Reshaping a minibinder against a Bacteroidota DUF2141 protein

The starting design is a 68-residue helical minibinder whose first and third helices lie against loops of a DUF2141 domain-containing protein from Bacteroidota.

Target: MRNRLFSTLVTAGLLLTSFIASAKGSITVEITNLRNAKGHVLITLYDKADGFPEKGAKTAAGKTKVSIQNGKATATFDNMPAGNYAIATMHDENDNVKMDFNILHMPKEGYGFSNDAKGTMGPPSFKDASFAHNGEDKKVTLKMTYFMD

Starting binder: SESEVERDAKKFRRSVEKKKRISKNPAVFQRIVERLDELLNDPELESEAKAEEIIELFEEYQAARNAD

Co-folded model of the target and the binder:
């Protein structure tokens, strides 16, 4: 009786731990409202607030760049563990891998965030852009915003 | 240069006018256009000071768009 109960509890506990530890899925992001097909869309996936949205490229959970087809861009981040994530995107129309500004410091290129999050006087917070990922494959959609012509 | 400031300010003006036409609150964007015209048409305002005022106005525009 003691050995049967111990073996059952250990087996059940181990299975639960294994399922939790192995829960990973894809995050697919679709970006819409792209004004042209020039250059690429730069996509940065964050799993924490640190550096979001401008400085986390070195500490991001994932980074990719994708071409534009039919006014859309799509990227997939595979094998992402469960957690809270946020996405920052930029339409890099001239492929210089940076946001371009005019002489008046107005952004010349589009950008967009998960949840279509907006700041008031600057970029949105990670909290406002964040979404939950439970380890199942997930799709998120966001719109590119262009403040300048 | 001064001509670059004027060119970029005119592009900004066009962007505000475009947003005004489709906005739920066009009066906010109309006030931004009017302020921008005041800055562009002020012969006494030096180019650097004009640029700084327009930069601040762009921040107002971003806030107005985000609230829309």
């Amino acid at each position: 009786m003691r050995n049967r109960l111990f073996s059952t509890l250990v087996t059940a506990g181990l299975l639960l731990t294994s399922f939790i530890a192995s829960a990973k899925g894809s995050i697919t992001v679709e970006i819409t409202n792209l004004r042209n097909a020039k250059g690429h869309v730069l996509i940065t996936l964050y799993d924490k607030a640190d550096g979001f949205p401008e400085k986390g490229a070195k500490t991001a959970a994932g980074k990719t760049k994708v071409s534009i087809q039919n006014g859309k861009a799509t990227a997939t981040f595979d094998n992402m563990p469960a957690g809270n994530y946020a996405i920052a995107t930029m339409h890099d129309e001239n492929d210089n891998v940076k946001m371009d500004f005019n002489i008046l410091h107005m952004p010349k290129e589009g950008y967009g965030f998960s949840n279509d999050a907006k700041g008031t006087m600057g970029p949105p917070s990670f909290k406002d852009a964040s979404f939950a990922h439970n380890g199942e494959d997930k799709k998120v959609t966001l719109k590119m915003t262009y403040f300048m012509d | 240069s001064e001509s670059e400031v004027e060119r970029d300010a005119k592009k900004f003006r066009r962007s505000v006018e475009k947003k005004k036409r489709i906005s739920k609150n066009p009066a906010v964007f109309q006030r931004i256009v009017e302020r921008l015209d005041e800055l562009l048409n002020d012969p006494e305002l030096e180019s650097e000071a004009k640029a700084e005022e327009i930069i601040e106005l762009f921040e107002e525009y971003q806030a107005a768009r985000n609230a829309d």

All structures and effects on binding here are computed, not measured, and reflect how a structure prediction model judges the interface.

Every mutation is in the binder, and residues numbered above 100 are the target's. Binder Asp8, Ile54 and Ile55 gather around target Leu104, while Tyr61, Gln62 and Arg65 meet target Phe147. Binder Phe12 and Phe58 bridge these patches, touching both Met106 and Met148.

1. The first trial changes arginine 14 to methionine and tyrosine 61 to arginine. Arg14 has no stable target contact, whereas Tyr61 rests against Phe147 and hydrogen-bonds to its backbone. These mutations are expected to lower affinity sharply. No reliable pose emerges, though losing the ring beside Phe147 is a plausible cause.

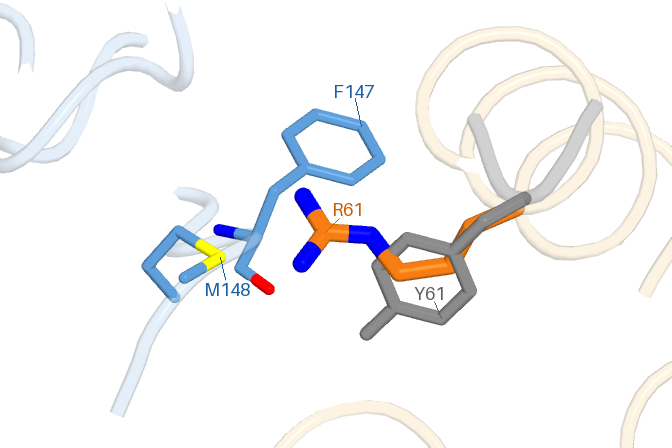
Tyrosine 61 to arginine, overlaid on the earlier pose, with the old side chain gray, the new one orange, and target Phe147 and Met148 blue. Here and below, any dashes link polar atoms that lie close in one sampled model; the discussion ignores those that don't recur across predictions.

2. Next come aspartate 8 to asparagine and phenylalanine 58 to tryptophan. Asp8 lies along Asn102 to Leu104, hydrogen-bonding to the Ile103 backbone, and Phe58 touches Met106, Pro107, Phe147 and Met148. As a result of the pair, much predicted affinity is lost. The binder cannot be placed confidently. Tryptophan may be too bulky, or asparagine a poorer backbone partner.

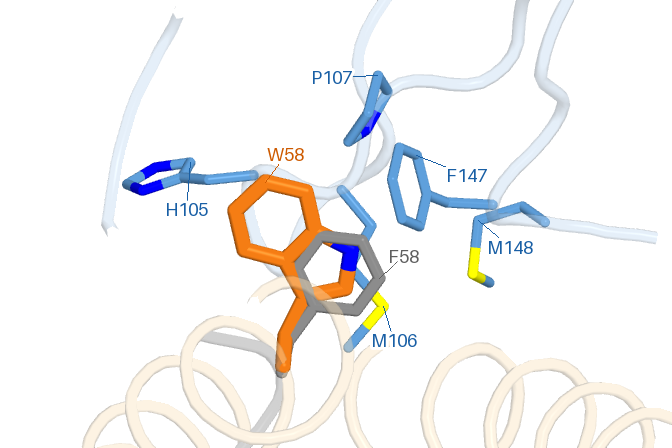
Phenylalanine 58 to tryptophan, overlaid on the earlier pose, near target Met106, Pro107 and Phe147.

3. This trial pairs lysine 18 to phenylalanine with isoleucine 54 to alanine. Lys18 only grazes Asp149, while Ile54 leans on Leu104. Upon mutation, the complex is predicted to form less readily. Phe18 finds no lasting partner and Ala54 still reaches Leu104, but Phe12 and Phe58 lose Met148, and Tyr61 loses its hydrogen bond. The smaller side chain may let the binder shift.

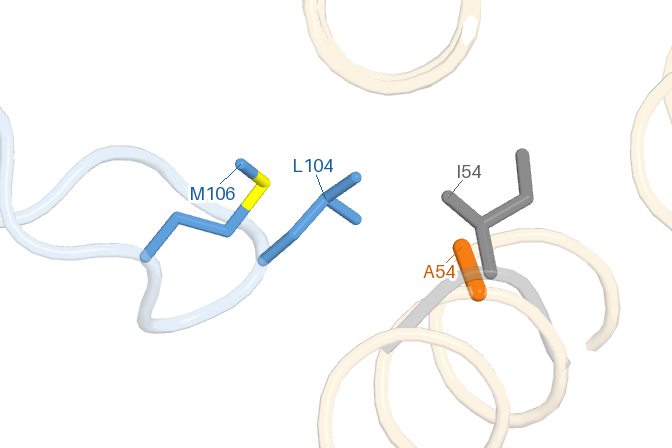
Isoleucine 54 to alanine beside target Leu104 and Met106.

4. Helix 3 takes isoleucine 54 to phenylalanine and arginine 65 to glutamate. Ile54 contacts Leu104, and Arg65 touches Phe147 while hydrogen-bonding to the Tyr146 backbone. This sequence is predicted to bind more loosely. Phe54 keeps Leu104, but Glu65 disengages and helix 1 rearranges its contacts. Glutamate is probably too short and polar to cover Phe147.

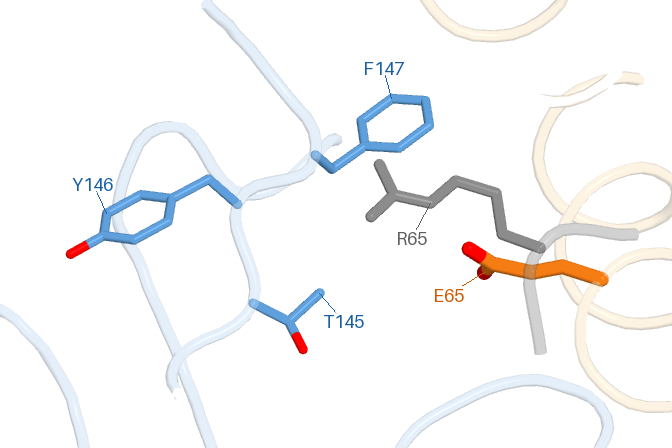
Arginine 65 to glutamate beside target Thr145, Tyr146 and Phe147.

5. Here the mutations are aspartate 8 to leucine, at the Ile103 backbone bond, and glutamine 62 to glycine, at a Phe147 contact. They are expected to lower affinity. Leu8 keeps the same neighbors but cannot make the side-chain hydrogen bond, and Gly62 merely brushes Thr120. Either loss could matter, as could glycine's tendency to loosen helices.

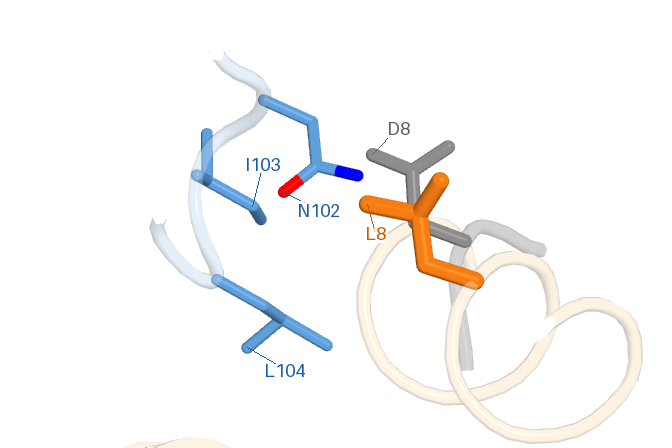
Aspartate 8 to leucine beside target Asn102, Ile103 and Leu104.

6. Phenylalanine 58 to tyrosine and tyrosine 61 to phenylalanine trade a hydroxyl between two rings that touch Phe147. As a result, predicted affinity is lost. Both rings still meet Phe147, but Tyr58 loses Met148, and the backbone bonds from positions 8 and 61 disappear. A hydroxyl seems useful at 61 and may be unwelcome in the nonpolar site around 58.

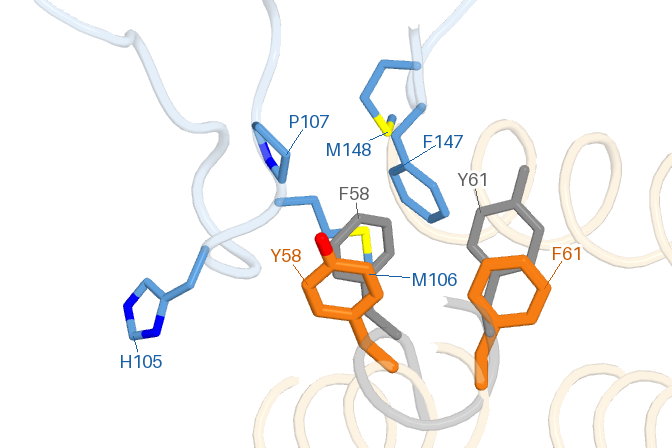
Phenylalanine 58 to tyrosine and tyrosine 61 to phenylalanine near target Met106, Phe147 and Met148.

7. Still on the starting design, this trial changes glutamine 62 to arginine and arginine 65 to phenylalanine. Both old residues touch Phe147, and Arg65 also bonds to the Tyr146 backbone. With these mutations, the complex is predicted to form more readily, making this the best design so far. Arg62 keeps Phe147, Phe65 covers Thr145 and Phe147, Asn66 reaches Phe147, and Lys18 forms a salt bridge with Asp149. Fuller packing around the target's ring may outweigh the lost hydrogen bond, though neither mutation is tested alone.

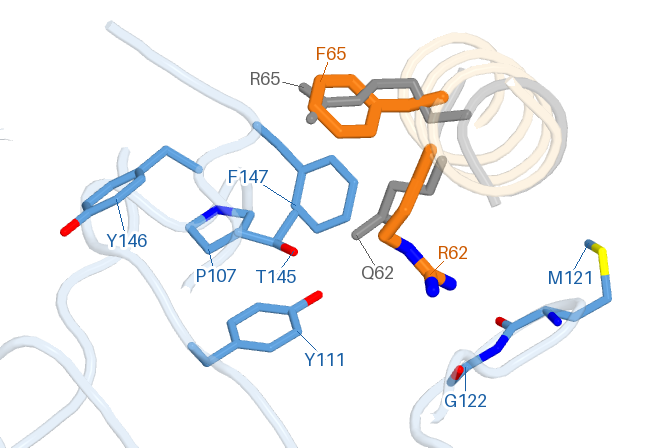
Glutamine 62 to arginine and arginine 65 to phenylalanine near target Tyr111, Thr145 and Phe147.

8. With Arg62 and Phe65 carried forward, the mutations are phenylalanine 58 to leucine and alanine 63 to proline. Phe58 spans both patches, while Ala63 hardly reaches Thr120. The sequence is predicted to bind far more loosely. Leu58 gives up Pro107 and Met148, and Pro63 meets Met121. Leucine probably underfills the site, and proline may distort helix 3.

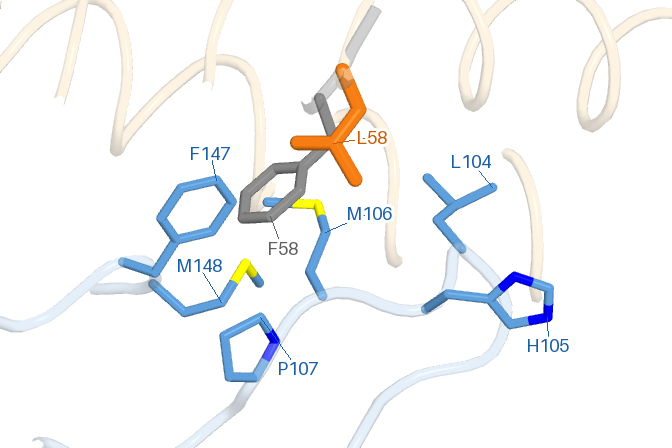
Phenylalanine 58 to leucine near target Met106, Pro107, Phe147 and Met148.

9. Alanine 51 to threonine accompanies tyrosine 61 to leucine. Ala51 skims Leu104, and Tyr61 holds Phe147 through packing and a hydrogen bond. The pair is expected to lower affinity greatly. There is no trustworthy pose to inspect, but leucine offers neither the ring nor the hydroxyl, which may be the reason.

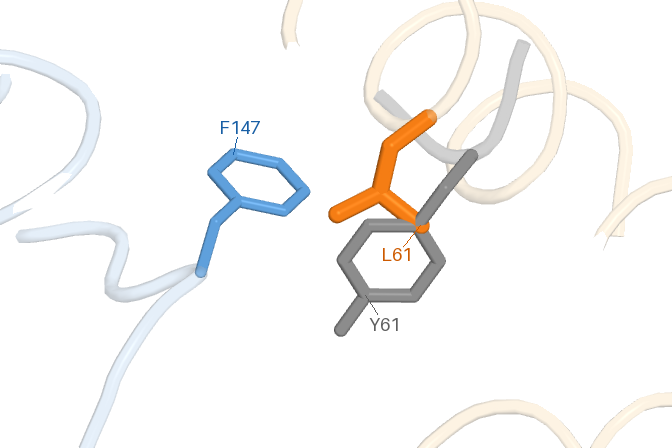
Tyrosine 61 to leucine beside target Phe147.

10. This trial combines aspartate 8 to tryptophan with phenylalanine 65 to leucine. Asp8 bonds to the Ile103 backbone, and Phe65 covers Thr145 and Phe147. The result is a large loss of predicted affinity. The pose is uncertain, though a bulky indole seems a poor substitute for a small hydrogen-bond acceptor.

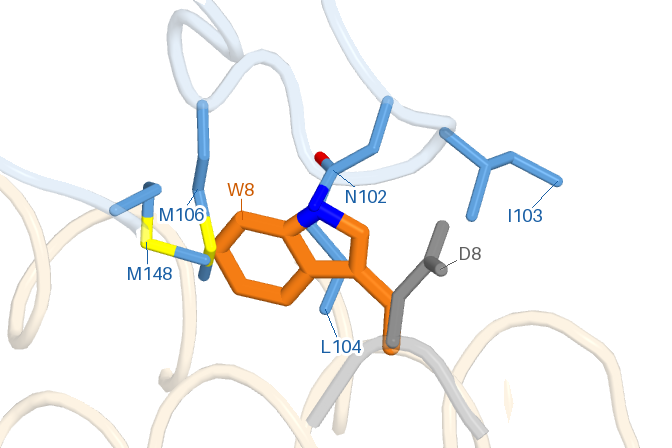
Aspartate 8 to tryptophan, overlaid on the earlier pose, near target Asn102, Ile103 and Leu104.

11. Tyrosine 61 to alanine and phenylalanine 65 to leucine replace two rings lying against Phe147. Upon these changes, the modelled complex forms much less readily. Both new residues still touch Phe147, but the hydrogen bond from 61 and the Thr145 contact go, and Arg62 leaves Phe147. Smaller side chains probably enclose that ring poorly.

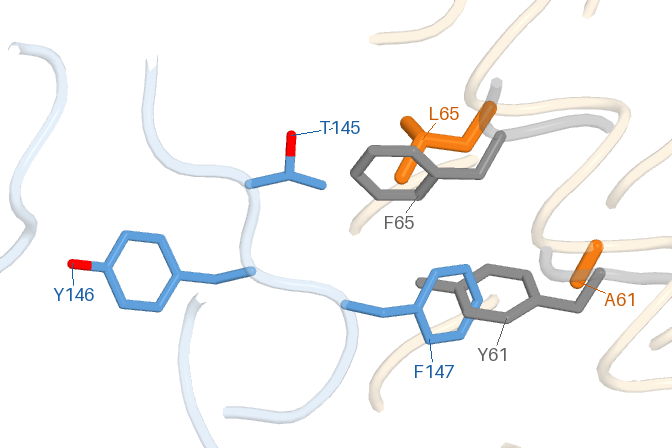
Tyrosine 61 to alanine and phenylalanine 65 to leucine beside target Thr145, Tyr146 and Phe147.

12. Alanine 9 to tryptophan and alanine 51 to isoleucine enlarge two residues at the fringe of Leu104. This sequence is predicted to bind far more loosely. Ile51 now sits against Leu104, Trp9 remains marginal, and Val5 gains Ile103. The contacts do not explain the drop.

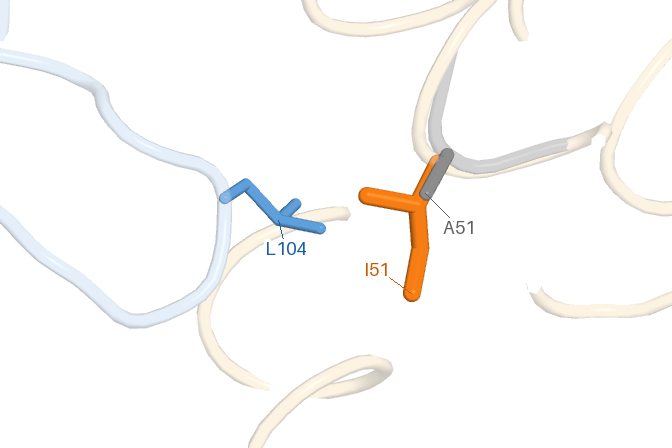
Alanine 51 to isoleucine beside target Leu104.

13. Next are phenylalanine 12 to tyrosine and tyrosine 61 to phenylalanine. Phe12 touches Met106 and Met148, and Tyr61 bonds to the Phe147 backbone. These mutations are expected to lower affinity steeply. With no dependable pose, the cause is a guess: one hydroxyl lands among methionines while another is removed from its bonding partner.

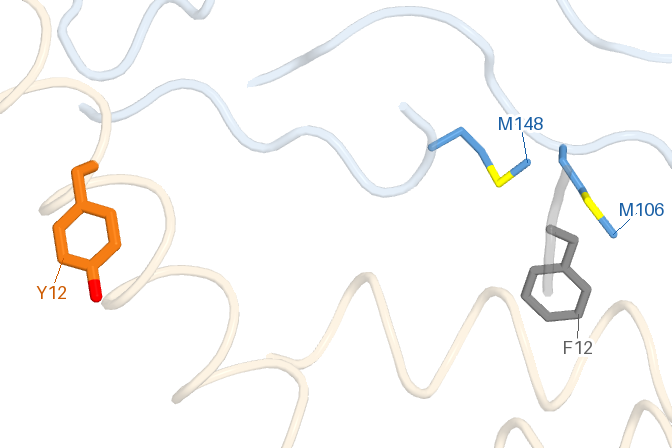
Phenylalanine 12 to tyrosine, overlaid on the earlier pose, near target Met106 and Met148.

14. Alanine 51 to valine comes with isoleucine 55 to arginine. Ala51 grazes Leu104, and Ile55 rests on it. As a result of the pair, predicted affinity is gained, and this becomes the best design so far. Val51 packs against Leu104, while Arg55 lies along Leu104 and His105 and hydrogen-bonds to the Ile103 and Leu104 backbone. Arg62 also gains a hydrogen bond to Tyr111. Arginine can pack with its stem and bond with its tip, which likely suits this loop, although valine may share the credit.

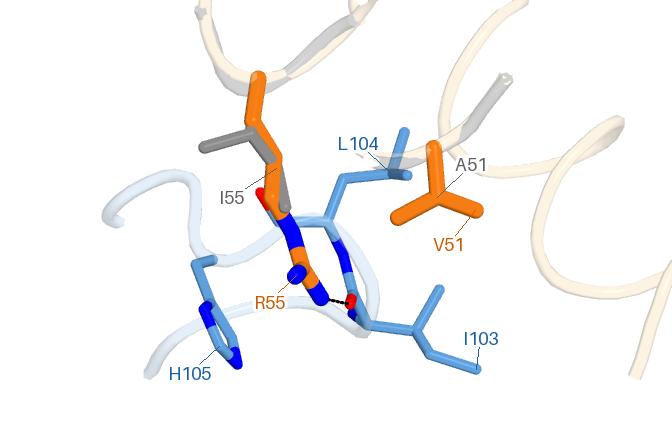
Alanine 51 to valine and isoleucine 55 to arginine beside target Ile103, Leu104 and His105.

15. Keeping Val51 and Arg55, this trial adds glutamate 4 to isoleucine and phenylalanine 58 to lysine. Glu4 touches Ile103, and Phe58 sits among Met106, Pro107, Phe147 and Met148. Upon mutation, the complex is predicted to form far less readily. No convincing pose appears, plausibly because burying a charge in that nonpolar site is costly.

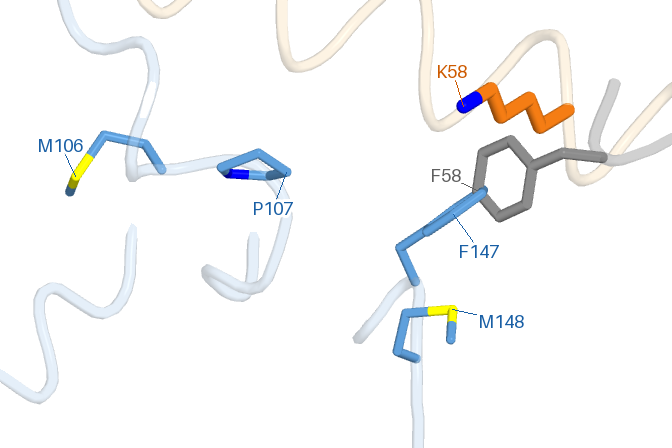
Phenylalanine 58 to lysine near target Met106, Pro107, Phe147 and Met148.

16. Alanine 9 to leucine joins phenylalanine 58 to methionine. Ala9 just brushes Leu104, while Phe58 bridges the two patches. The sequence is predicted to bind much more loosely. Leu9 stays peripheral and Met58 retains only Met106, while Arg55 loses Leu104 and Arg62 loses Tyr111. A flexible chain apparently cannot replace the ring's broad face.

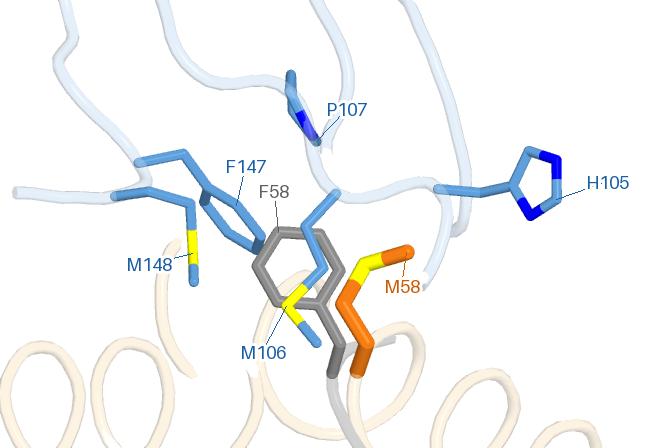
Phenylalanine 58 to methionine near target Met106, Pro107, Phe147 and Met148.

The best design overall comes from trial 14 and is predicted to bind far better than the start. It carries alanine 51 to valine, isoleucine 55 to arginine, glutamine 62 to arginine and arginine 65 to phenylalanine.

Final binder: SESEVERDAKKFRRSVEKKKRISKNPAVFQRIVERLDELLNDPELESEAKVEEIRELFEEYRAAFNAD

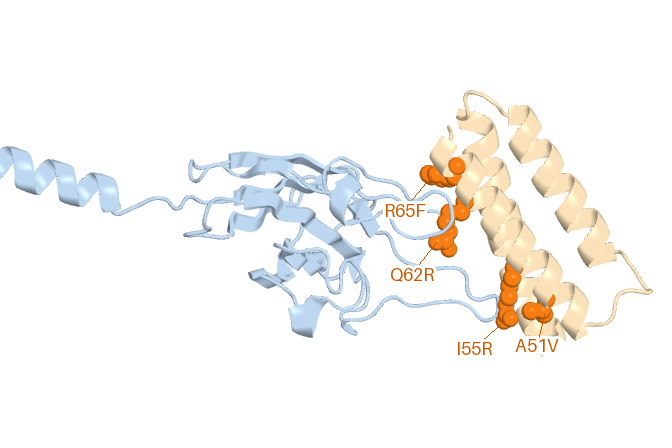
The final complex, with the target pale blue, the binder pale orange and the mutated side chains as orange spheres.

For this target, the predictions favor covering the nonpolar loop side chains while hydrogen-bonding to the backbone beside them. Binder Phe12 and Phe58 supply plain aromatic rings against target Met106 and Met148. Around target Phe147, the favored set is Tyr61, with both ring and hydroxyl, a long Arg62 and an aromatic Phe65. Around target Leu104, it is aliphatic Val51 and Ile54, with Asp8 and Arg55 as backbone partners.

Because the mutations come in pairs, preferences at single positions remain inferences. Even so, every variant that replaces Asp8, Phe58 or Tyr61 is predicted to bind worse, so those are the residues to preserve first. The predictions also disfavor designs with bulky residues at 9, glutamate or leucine at 65, or glycine or proline in helix 3.